# Side-chain preferences of a minibinder against a rubrerythrin domain

An exposed tryptophan is the most distinctive residue of the site studied here, a helical surface on a rubrerythrin diiron-binding domain-containing protein from the Parcubacteria group. The binder is a helical miniprotein of 85 residues. Every structure and binding outcome described here is computed, and none is measured.

Target sequence: MKNAMDEREYQFYIADQLAKNEDKLSELYALYGEKFTFMKKFWDELTEDELGHGAWVRTLRKKIEDGTVQFGEHRFNKDLLEDFYKNVQLQIFEAEKEISLVDALRNAVKMEQTMIEKRFFDVFKGDSVELEILLLALRYSTENHLKTVADRYKSEIGEMGQGIAAQTA

Starting binder sequence: SAAFDLYVLYKLLLIFIKNVNEEELNDVEKLVNKASEEELSADTKSTMQKMIKEARKLIEKAKTATPEEKDALQEEFKGIYEELV

Modelled complex:
């Protein structure tokens, strides 16, 4: 790449989109907590974690500004990040109308699984140590969330040993 | 900042204690140990190494811990982190 300003614009855009994604996901989980008050603690813990992720990513933006973190164009897939945001917005819109607990849990599994499957937080060769630690923290938190929501989903549907991907792909 | 990097590692190590992620801790230790002084200051690196060492002790305890005991181990790690930073 010949233009450092284009790379900086890309980096800021990615950091901003990552933060927006985490904030929007926290809004979805907060809405589920309001709809399913018997499980409010379950959803509030997810909500607080996603707000924390947003704050971590906003600090990434600061590290880009001071040159501590850098990455090239296409390090992250801009279109996949944008699609994730739009999908969460759609789930909020649908949940505001009406949603069952089973469908909310299925949606939560789908959102967490998408971030893993589309490799939002994979570490690449050349990443700075600070970026690697941040991405590892985001990845393992997401994997923990996936386990949490998937286990509860399985409990609600009363089936043991069948993967969600095998049933709902 | 160095304070933020330590905080993010702290949150990661809490997850490793809860889930008993020993192999993943080894990978993080390797990452921190190989970092140059330009990547991590000596003070930050030393503090991260101490945090990882303490987290490893708690992960060993977590292998035979109940969920309530794992919560207590995470609270213990919070106290250790607050002393180190």
């Amino acid at each position: 790449m010949k233009n450092a300003m284009d790379e900086r614009e890309y980096q800021f855009y990615i950091a901003d989109q990552l933060a927006k994604n985490e904030d929007k996901l926290s809004e979805l989980y907060a809405l589920y907590g309001e709809k399913f008050t018997f499980m409010k603690k379950f959803w509030d813990e997810l909500t607080e974690d996603e707000l924390g992720h947003g704050a971590w990513v906003r600090t990434l933006r600061k590290k880009i500004e001071d040159g501590t973190v850098q990455f090239g164009e296409h390090r992250f897939n801009k279109d996949l990040l944008e699609d994730f945001y739009k999908n969460v917005q759609l789930q909020i819109f649908e949940a505001e109308k009406e949603i069952s607990l089973v469908d909310a849990l299925r949606n939560a599994v789908k959102m967490e699984q998408t971030m893993i499957e589309k490799r939002f937080f994979d570490v690449f060769k050349g990443d700075s140590v600070e970026l690697e630690i941040l991405l590892l923290a985001l990845r393992y938190s997401t994997e923990n969330h996936l386990k949490t929501v998937a286990d509860r989903y399985k409990s609600e549907i009363g089936e043991m040993g069948q993967g969600i991907a095998a049933q709902t792909a | 900042s160095a304070a933020f990097d330590l905080y993010v590692l702290y949150k990661l190590l809490l997850i490793f204690i809860k889930n008993v992620n020993e192999e993943e801790l080894n990978d993080v230790e390797k990452l921190v140990n190989k970092a140059s002084e330009e990547e991590l200051s000596a003070d930050t690196k030393s503090t991260m190494q101490k945090m990882i060492k303490e987290a490893r002790k708690l992960i060993e305890k977590a292998k035979t811990a109940t969920p309530e005991e794992k919560d207590a181990l995470q609270e213990e790690f919070k106290g250790i982190y607050e002393e180190l930073v």

In the starting model, binder helix 1 runs from the target's Trp56 and Lys63, past Ile133 and Ala137, to Tyr140 and Asn144. Binder helix 2 and the loop after it cover the target's Val129. Each trial makes substitutions in the working design, the best binder so far, and is compared with it.

## Tyr140 and the margins of the site

Trial 1 introduces F16Y+E24Y, and the variant is probably a far weaker binder than the working design. The binder's Phe16, in helix 1, and Glu24, in helix 2, both originally pack against the target's Tyr140. With tyrosines at these positions, no reliable bound arrangement emerges, so there are no new contacts to examine. The added bulk may crowd the target's ring, but neither substitution can be singled out. The pair is dropped.

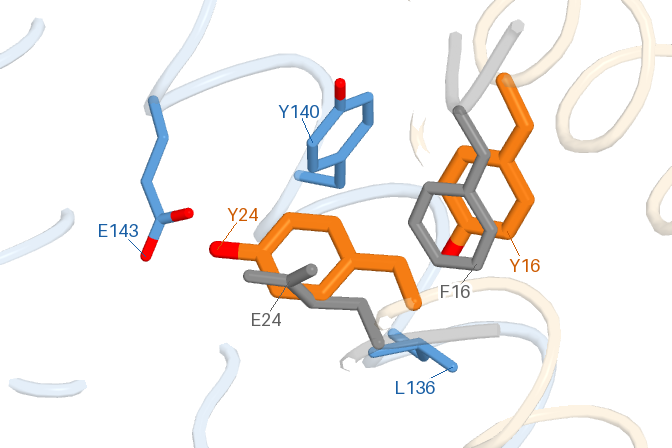
F16Y+E24Y near the target's Leu136, Tyr140 and Glu143, with old side chains in gray, new ones in orange and target residues in blue. Only one of the repeated predictions is pictured each time, with dashes for its possible hydrogen bonds; the text goes by what most predictions agree on, which may be fewer bonds.

In trial 2, predicted affinity following E39I turns out lower. Glu39, in a binder loop, rests against the target's Val129, and isoleucine does the same, so the contacts do not explain the loss. One possibility is that this position is partly exposed to water and better suited to a charged side chain. Glu39 stays.

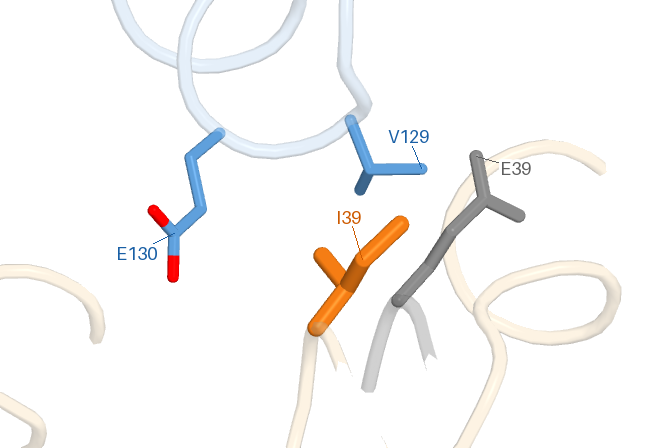
E39I beside the target's Val129 and Glu130.

Trial 3, D5H+N19T, gives a predicted loss of affinity. Near the start of binder helix 1, Asp5 forms a salt bridge with the target's Lys63 while lying close to the like-charged Glu130. His5 gives up the salt bridge, packs against both residues and hydrogen-bonds to Glu130. At the other end of the helix, Asn19 hydrogen-bonds to the target's Asn144, which the shorter Thr19 only grazes. Either change could account for the loss, and neither is kept.

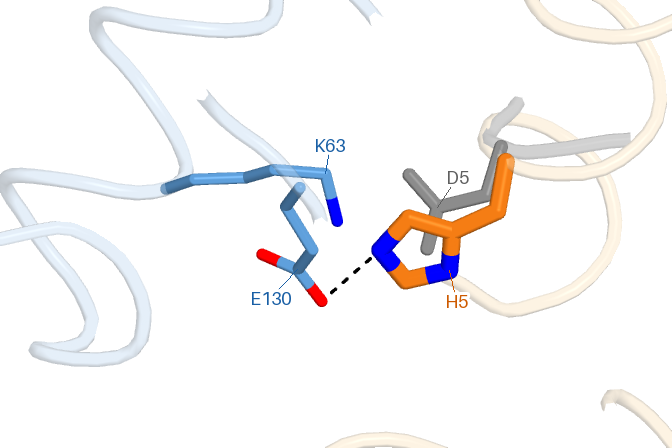
D5H with the target's Lys63 and Glu130.

## Helix 1 along Trp56 and Ala137

The variant in trial 4, K11R+N26S, is classed as affinity-enhancing in the prediction. Lys11 of binder helix 1 lies against the target's Trp56. Arg11 preserves that contact and adds a salt bridge to the target's Asp49. Arginine's long side chain and flat, charged tip are well suited to lying along an aromatic ring while reaching a carboxylate. Binder position 26, in helix 2, has no persistent target contact as either residue. Arg11 is therefore the likelier source of the gain, although it is not tested alone. Both substitutions enter the working design.

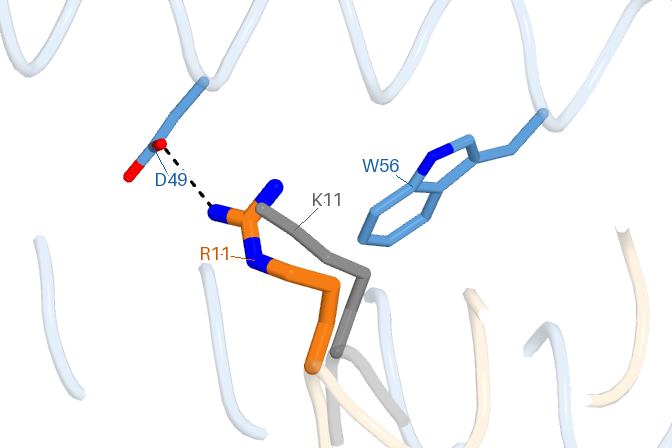
K11R with the target's Asp49 and Trp56.

In trial 5, L9M+L12V seems to hurt predicted binding severely. Leu12, in the middle of binder helix 1, contacts the target's Leu136, Ala137 and Tyr140, whereas the shorter valine reaches only Ala137. The binder's Leu9 brushes the target's Ile133, and Met9 makes no lasting contact.

The binder also shifts on the target. Its Asp5 loses the salt bridge to Lys63, Val8 leaves Ile133 and Arg11 leaves Trp56. New contacts from the binder's Phe4 to Ala55 and from its Leu31 to Ile133 evidently do not compensate. Underfilling the space around position 12 is a plausible cause, though L9M may contribute. The variant is discarded.

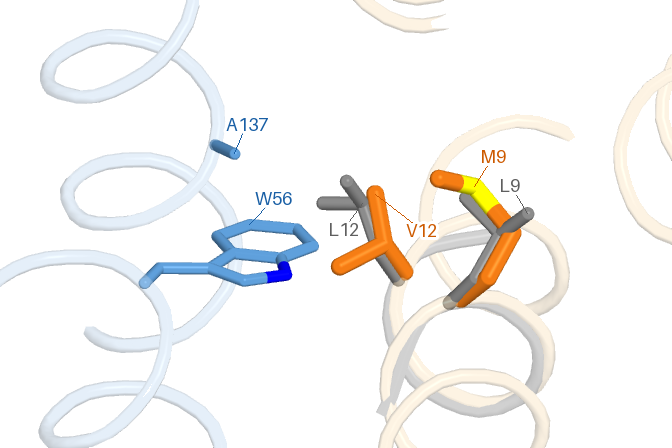
L9M+L12V with the target's Trp56 and Ala137, with the old binder superimposed on the new pose.

In trial 6, D5E+R11D makes for a much worse binder in the model. Glu5 retains the salt bridge to the target's Lys63 and now packs against Glu130, still close to its negative charge. Asp11 packs against and hydrogen-bonds to the target's Trp56, but the salt bridge to Asp49 disappears. Elsewhere, the binder's Phe4 gains contact with Lys63, and its Asn19 regains the hydrogen bond to Asn144. Reversing the charge near Asp49 probably costs affinity, but its effect cannot be separated from that of D5E. Neither substitution is retained.

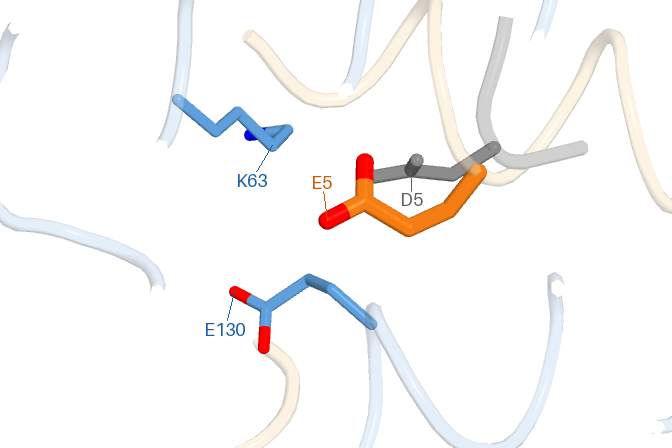
D5E with the target's Lys63 and Glu130.

Trial 7 tests Y7F, which probably binds about as well as the working design. Position 7 of binder helix 1 only skims the target's Trp56, with or without the hydroxyl group. That group thus appears to contribute little, and Tyr7 remains.

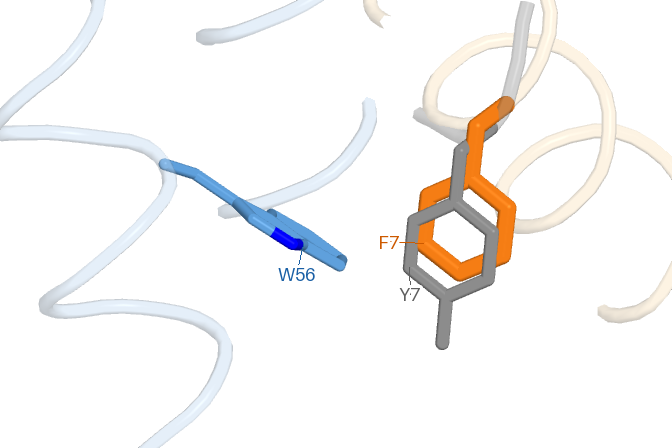
Y7F next to the target's Trp56.

In trial 8, computed affinity after V8M+V32F is far lower. Val8 of binder helix 1 packs against the target's Trp56 and Ile133, while Met8 keeps only Trp56. Val32 of binder helix 2 lightly touches Ile133, and Phe32 has no stable target contact.

The disturbance spreads along the binder: Leu12 loses the target's Leu136, Ile15 loses Tyr140 and Leu40 loses Val129, although Ile15 gains Asn144 and Leu31 gains Ile133. This pattern suggests that one or both larger side chains disturb the fit of the helices against the target. Both valines stay.

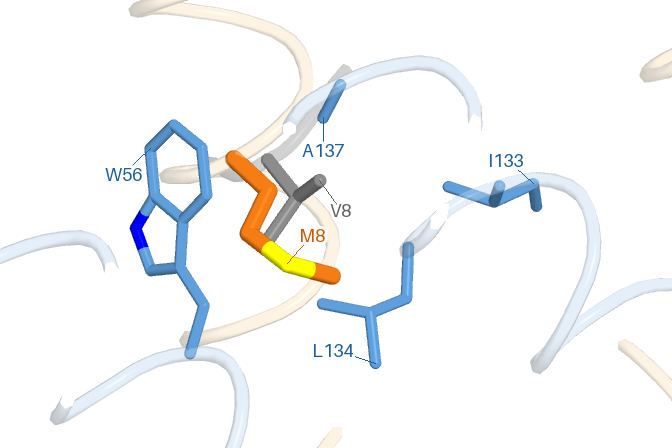
V8M among the target's Trp56, Ile133, Leu134 and Ala137.

## The helical face from Val129 to Tyr140, and its surroundings

Trial 9, D5E+E39V, results in a large predicted loss of affinity. Glu5 has the same partners as Asp5, bridging to the target's Lys63 and sitting near Glu130. Val39 lies against the target's Val129, as Glu39 does, and the binder's Asn19 recovers its hydrogen bond to Asn144. These contacts offer no clear explanation. The result echoes both the loss with isoleucine at position 39 and the earlier loss in a variant containing D5E, so either substitution may be responsible. Both are dropped.

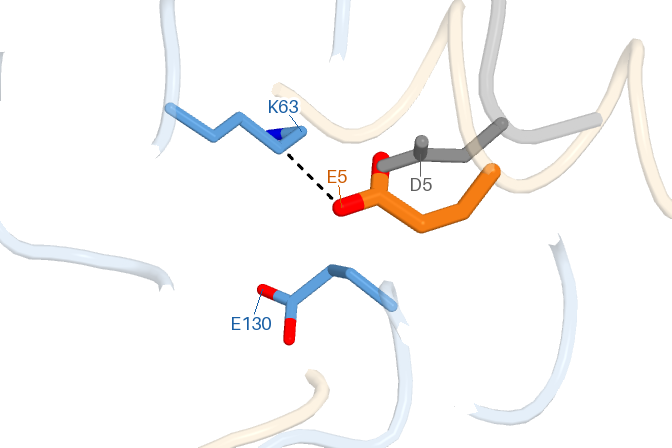
D5E beside the target's Lys63 and Glu130.

The I59V variant of trial 10 is computed to be affinity-preserving. Position 59 lies in binder helix 3 and makes no sustained target contact before or after the change. Removing a methyl group there appears to be tolerated but brings no advantage, so Ile59 is kept.

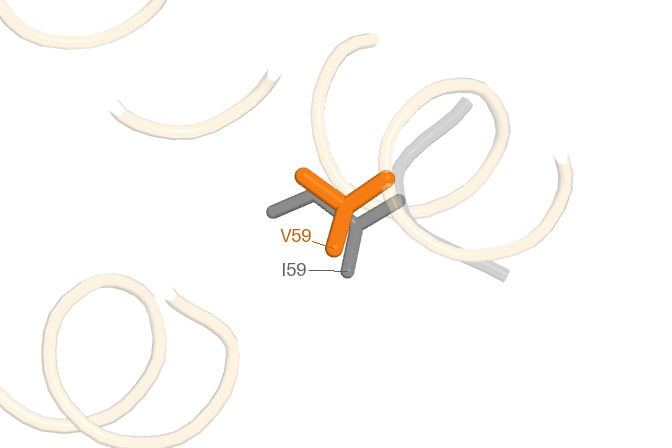
I59V, with no target residue close enough to be drawn.

In trial 11, L9F seems to help binding in the prediction. Leu9 of binder helix 1 scarcely reaches the target's Ile133, whereas Phe9 packs against it. The binder's neighboring Val8 loses its own contact with Ile133. Because L9F is the only substitution, the gain belongs to it. The broad, rigid ring probably covers this hydrophobic residue better than leucine does, or than the flexible methionine did in trial 5. Phe9 joins the working design.

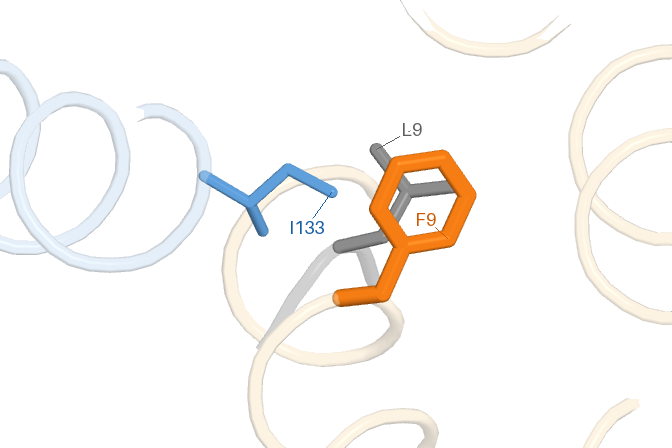
L9F with the target's Ile133.

In trial 12, F16M yields a poorer predicted binder. Both Phe16 and Met16 of the binder contact the target's Tyr140, so the difference is not one of partners. A phenyl ring may provide a flatter, more rigid surface for the tyrosine than methionine can. Together with trial 1, this favors phenylalanine in particular, although F16Y is never isolated. Phe16 remains.

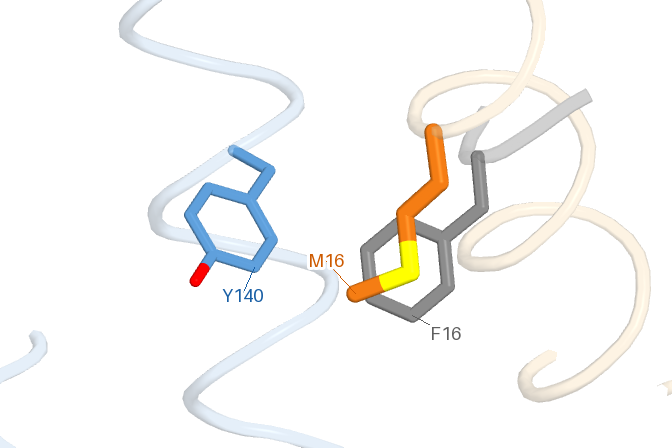
F16M with the target's Tyr140.

Trial 13 combines E24N+L31F, and this variant is likely to bind far more weakly than the working design. Both positions are in binder helix 2. Asn24 keeps the packing of Glu24 against the target's Tyr140 and adds a hydrogen bond to it. Phe31, like Leu31, contacts the target's Val129 and Glu132. Meanwhile, the binder's Ala35 loses Val129 and its Val8 regains Ile133. The larger ring might push the adjacent loop away, but the contacts do not clearly account for so large a loss. The pair is not adopted.

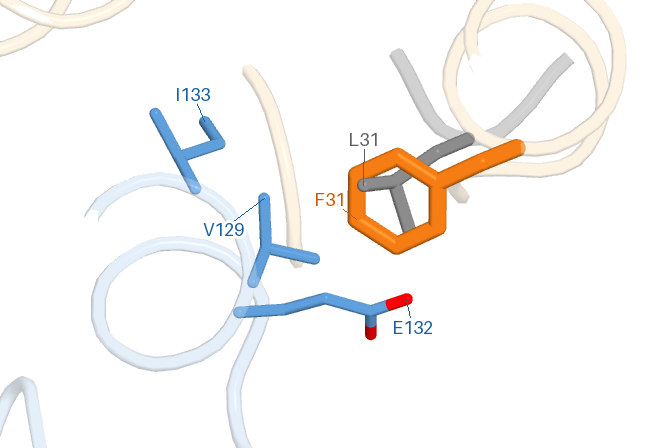
L31F with the target's Val129, Glu132 and Ile133.

## The start of helix 1 and the Val129 edge

In trial 14, modelled affinity with F4Y+E39D is essentially unchanged. Tyr4 of the binder covers the same target residues as Phe4: Ala55, Trp56 and Thr59. Asp39 maintains the binder loop's contact with the target's Val129. Keeping a ring at position 4 and an acid at position 39 appears sufficient, unless opposing effects cancel. The working design stays as it is.

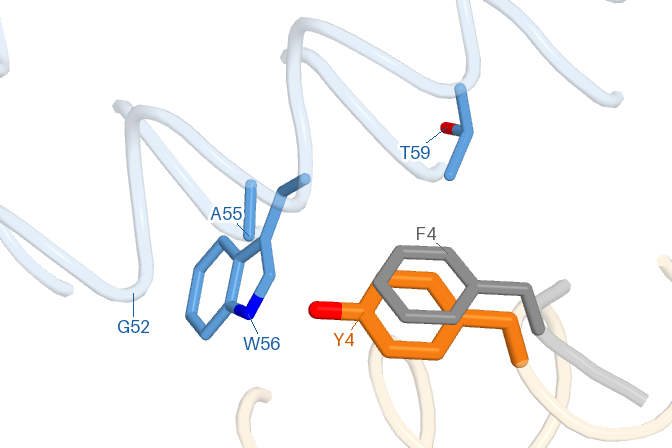
F4Y near the target's Gly52, Ala55, Trp56 and Thr59.

Trial 15, D5L+K57P, produces a predicted gain in affinity. The binder's Asp5 pairs with the target's Lys63 but also lies near the negative charge of Glu130. Leu5 gives up the salt bridge, removes the like-charge pairing and packs against Glu130 and Ile133. Hydrophobic packing may be worth more here than an ion pair in a mixed electrostatic setting. Removing the charge does not guarantee a gain, since the His5 variant, which also carried N19T, fared worse.

Position 57, in binder helix 3, has no regular target contact as lysine or proline. Proline usually strains a helix, and its effect is not isolated here. Both substitutions are carried forward.

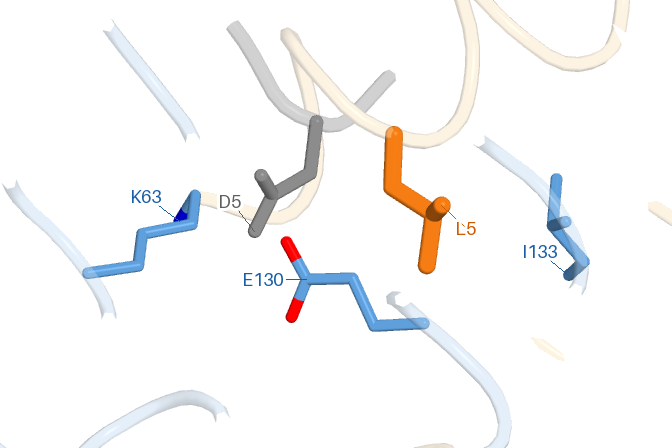
D5L with the target's Lys63, Glu130 and Ile133.

## What the target favors

The best design overall carries D5L+L9F+K11R+N26S+K57P. It is predicted to bind far better than the starting design, and its interface is modelled with confidence.

Final binder sequence: SAAFLLYVFYRLLLIFIKNVNEEELSDVEKLVNKASEEELSADTKSTMQKMIKEARPLIEKAKTATPEEKDALQEEFKGIYEELV

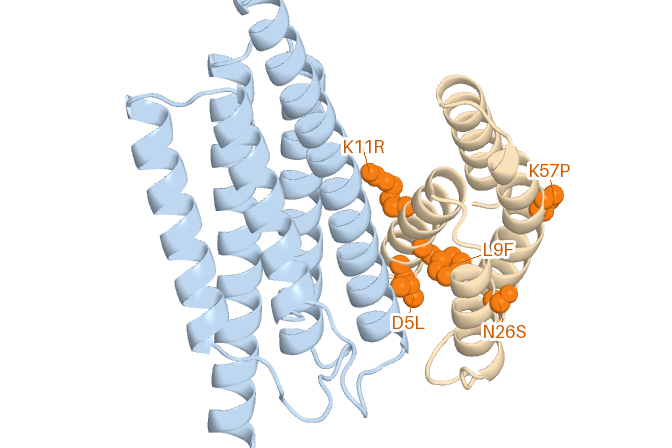
The whole final complex, with the target in pale blue, the binder in pale orange and the side chains that differ from the start as orange spheres.

The predictions favor a largely hydrophobic face on binder helix 1. Around the target's Trp56, they favor an aromatic ring at binder position 4, a compact valine at 8 and an arginine at 11 that also reaches Asp49. The target's Ile133 is best covered by the binder's Leu5 and Phe9, alongside Met48. Farther along, the binder's Leu12 spans Leu136, Ala137 and Tyr140, and its Ile15, Phe16 and Glu24 also meet Tyr140. The binder's Lys18 and Asn19 contact Asn144, while its Leu31, Ala35, Leu40 and an acidic residue at 39 surround Val129. Ser26 and Pro57 have no demonstrated role.

On single-substitution evidence, the predictions disfavor methionine at binder position 16 and isoleucine at 39. Paired substitutions argue more tentatively against an acid at 11, glutamate at 5, smaller side chains at 12 and 19, and added bulk at 8, 16, 24, 31 and 32. Overall, the models favor well-fitted nonpolar packing and a positive charge near the target's Asp49, while an extra hydrogen bond is no assurance of higher predicted affinity.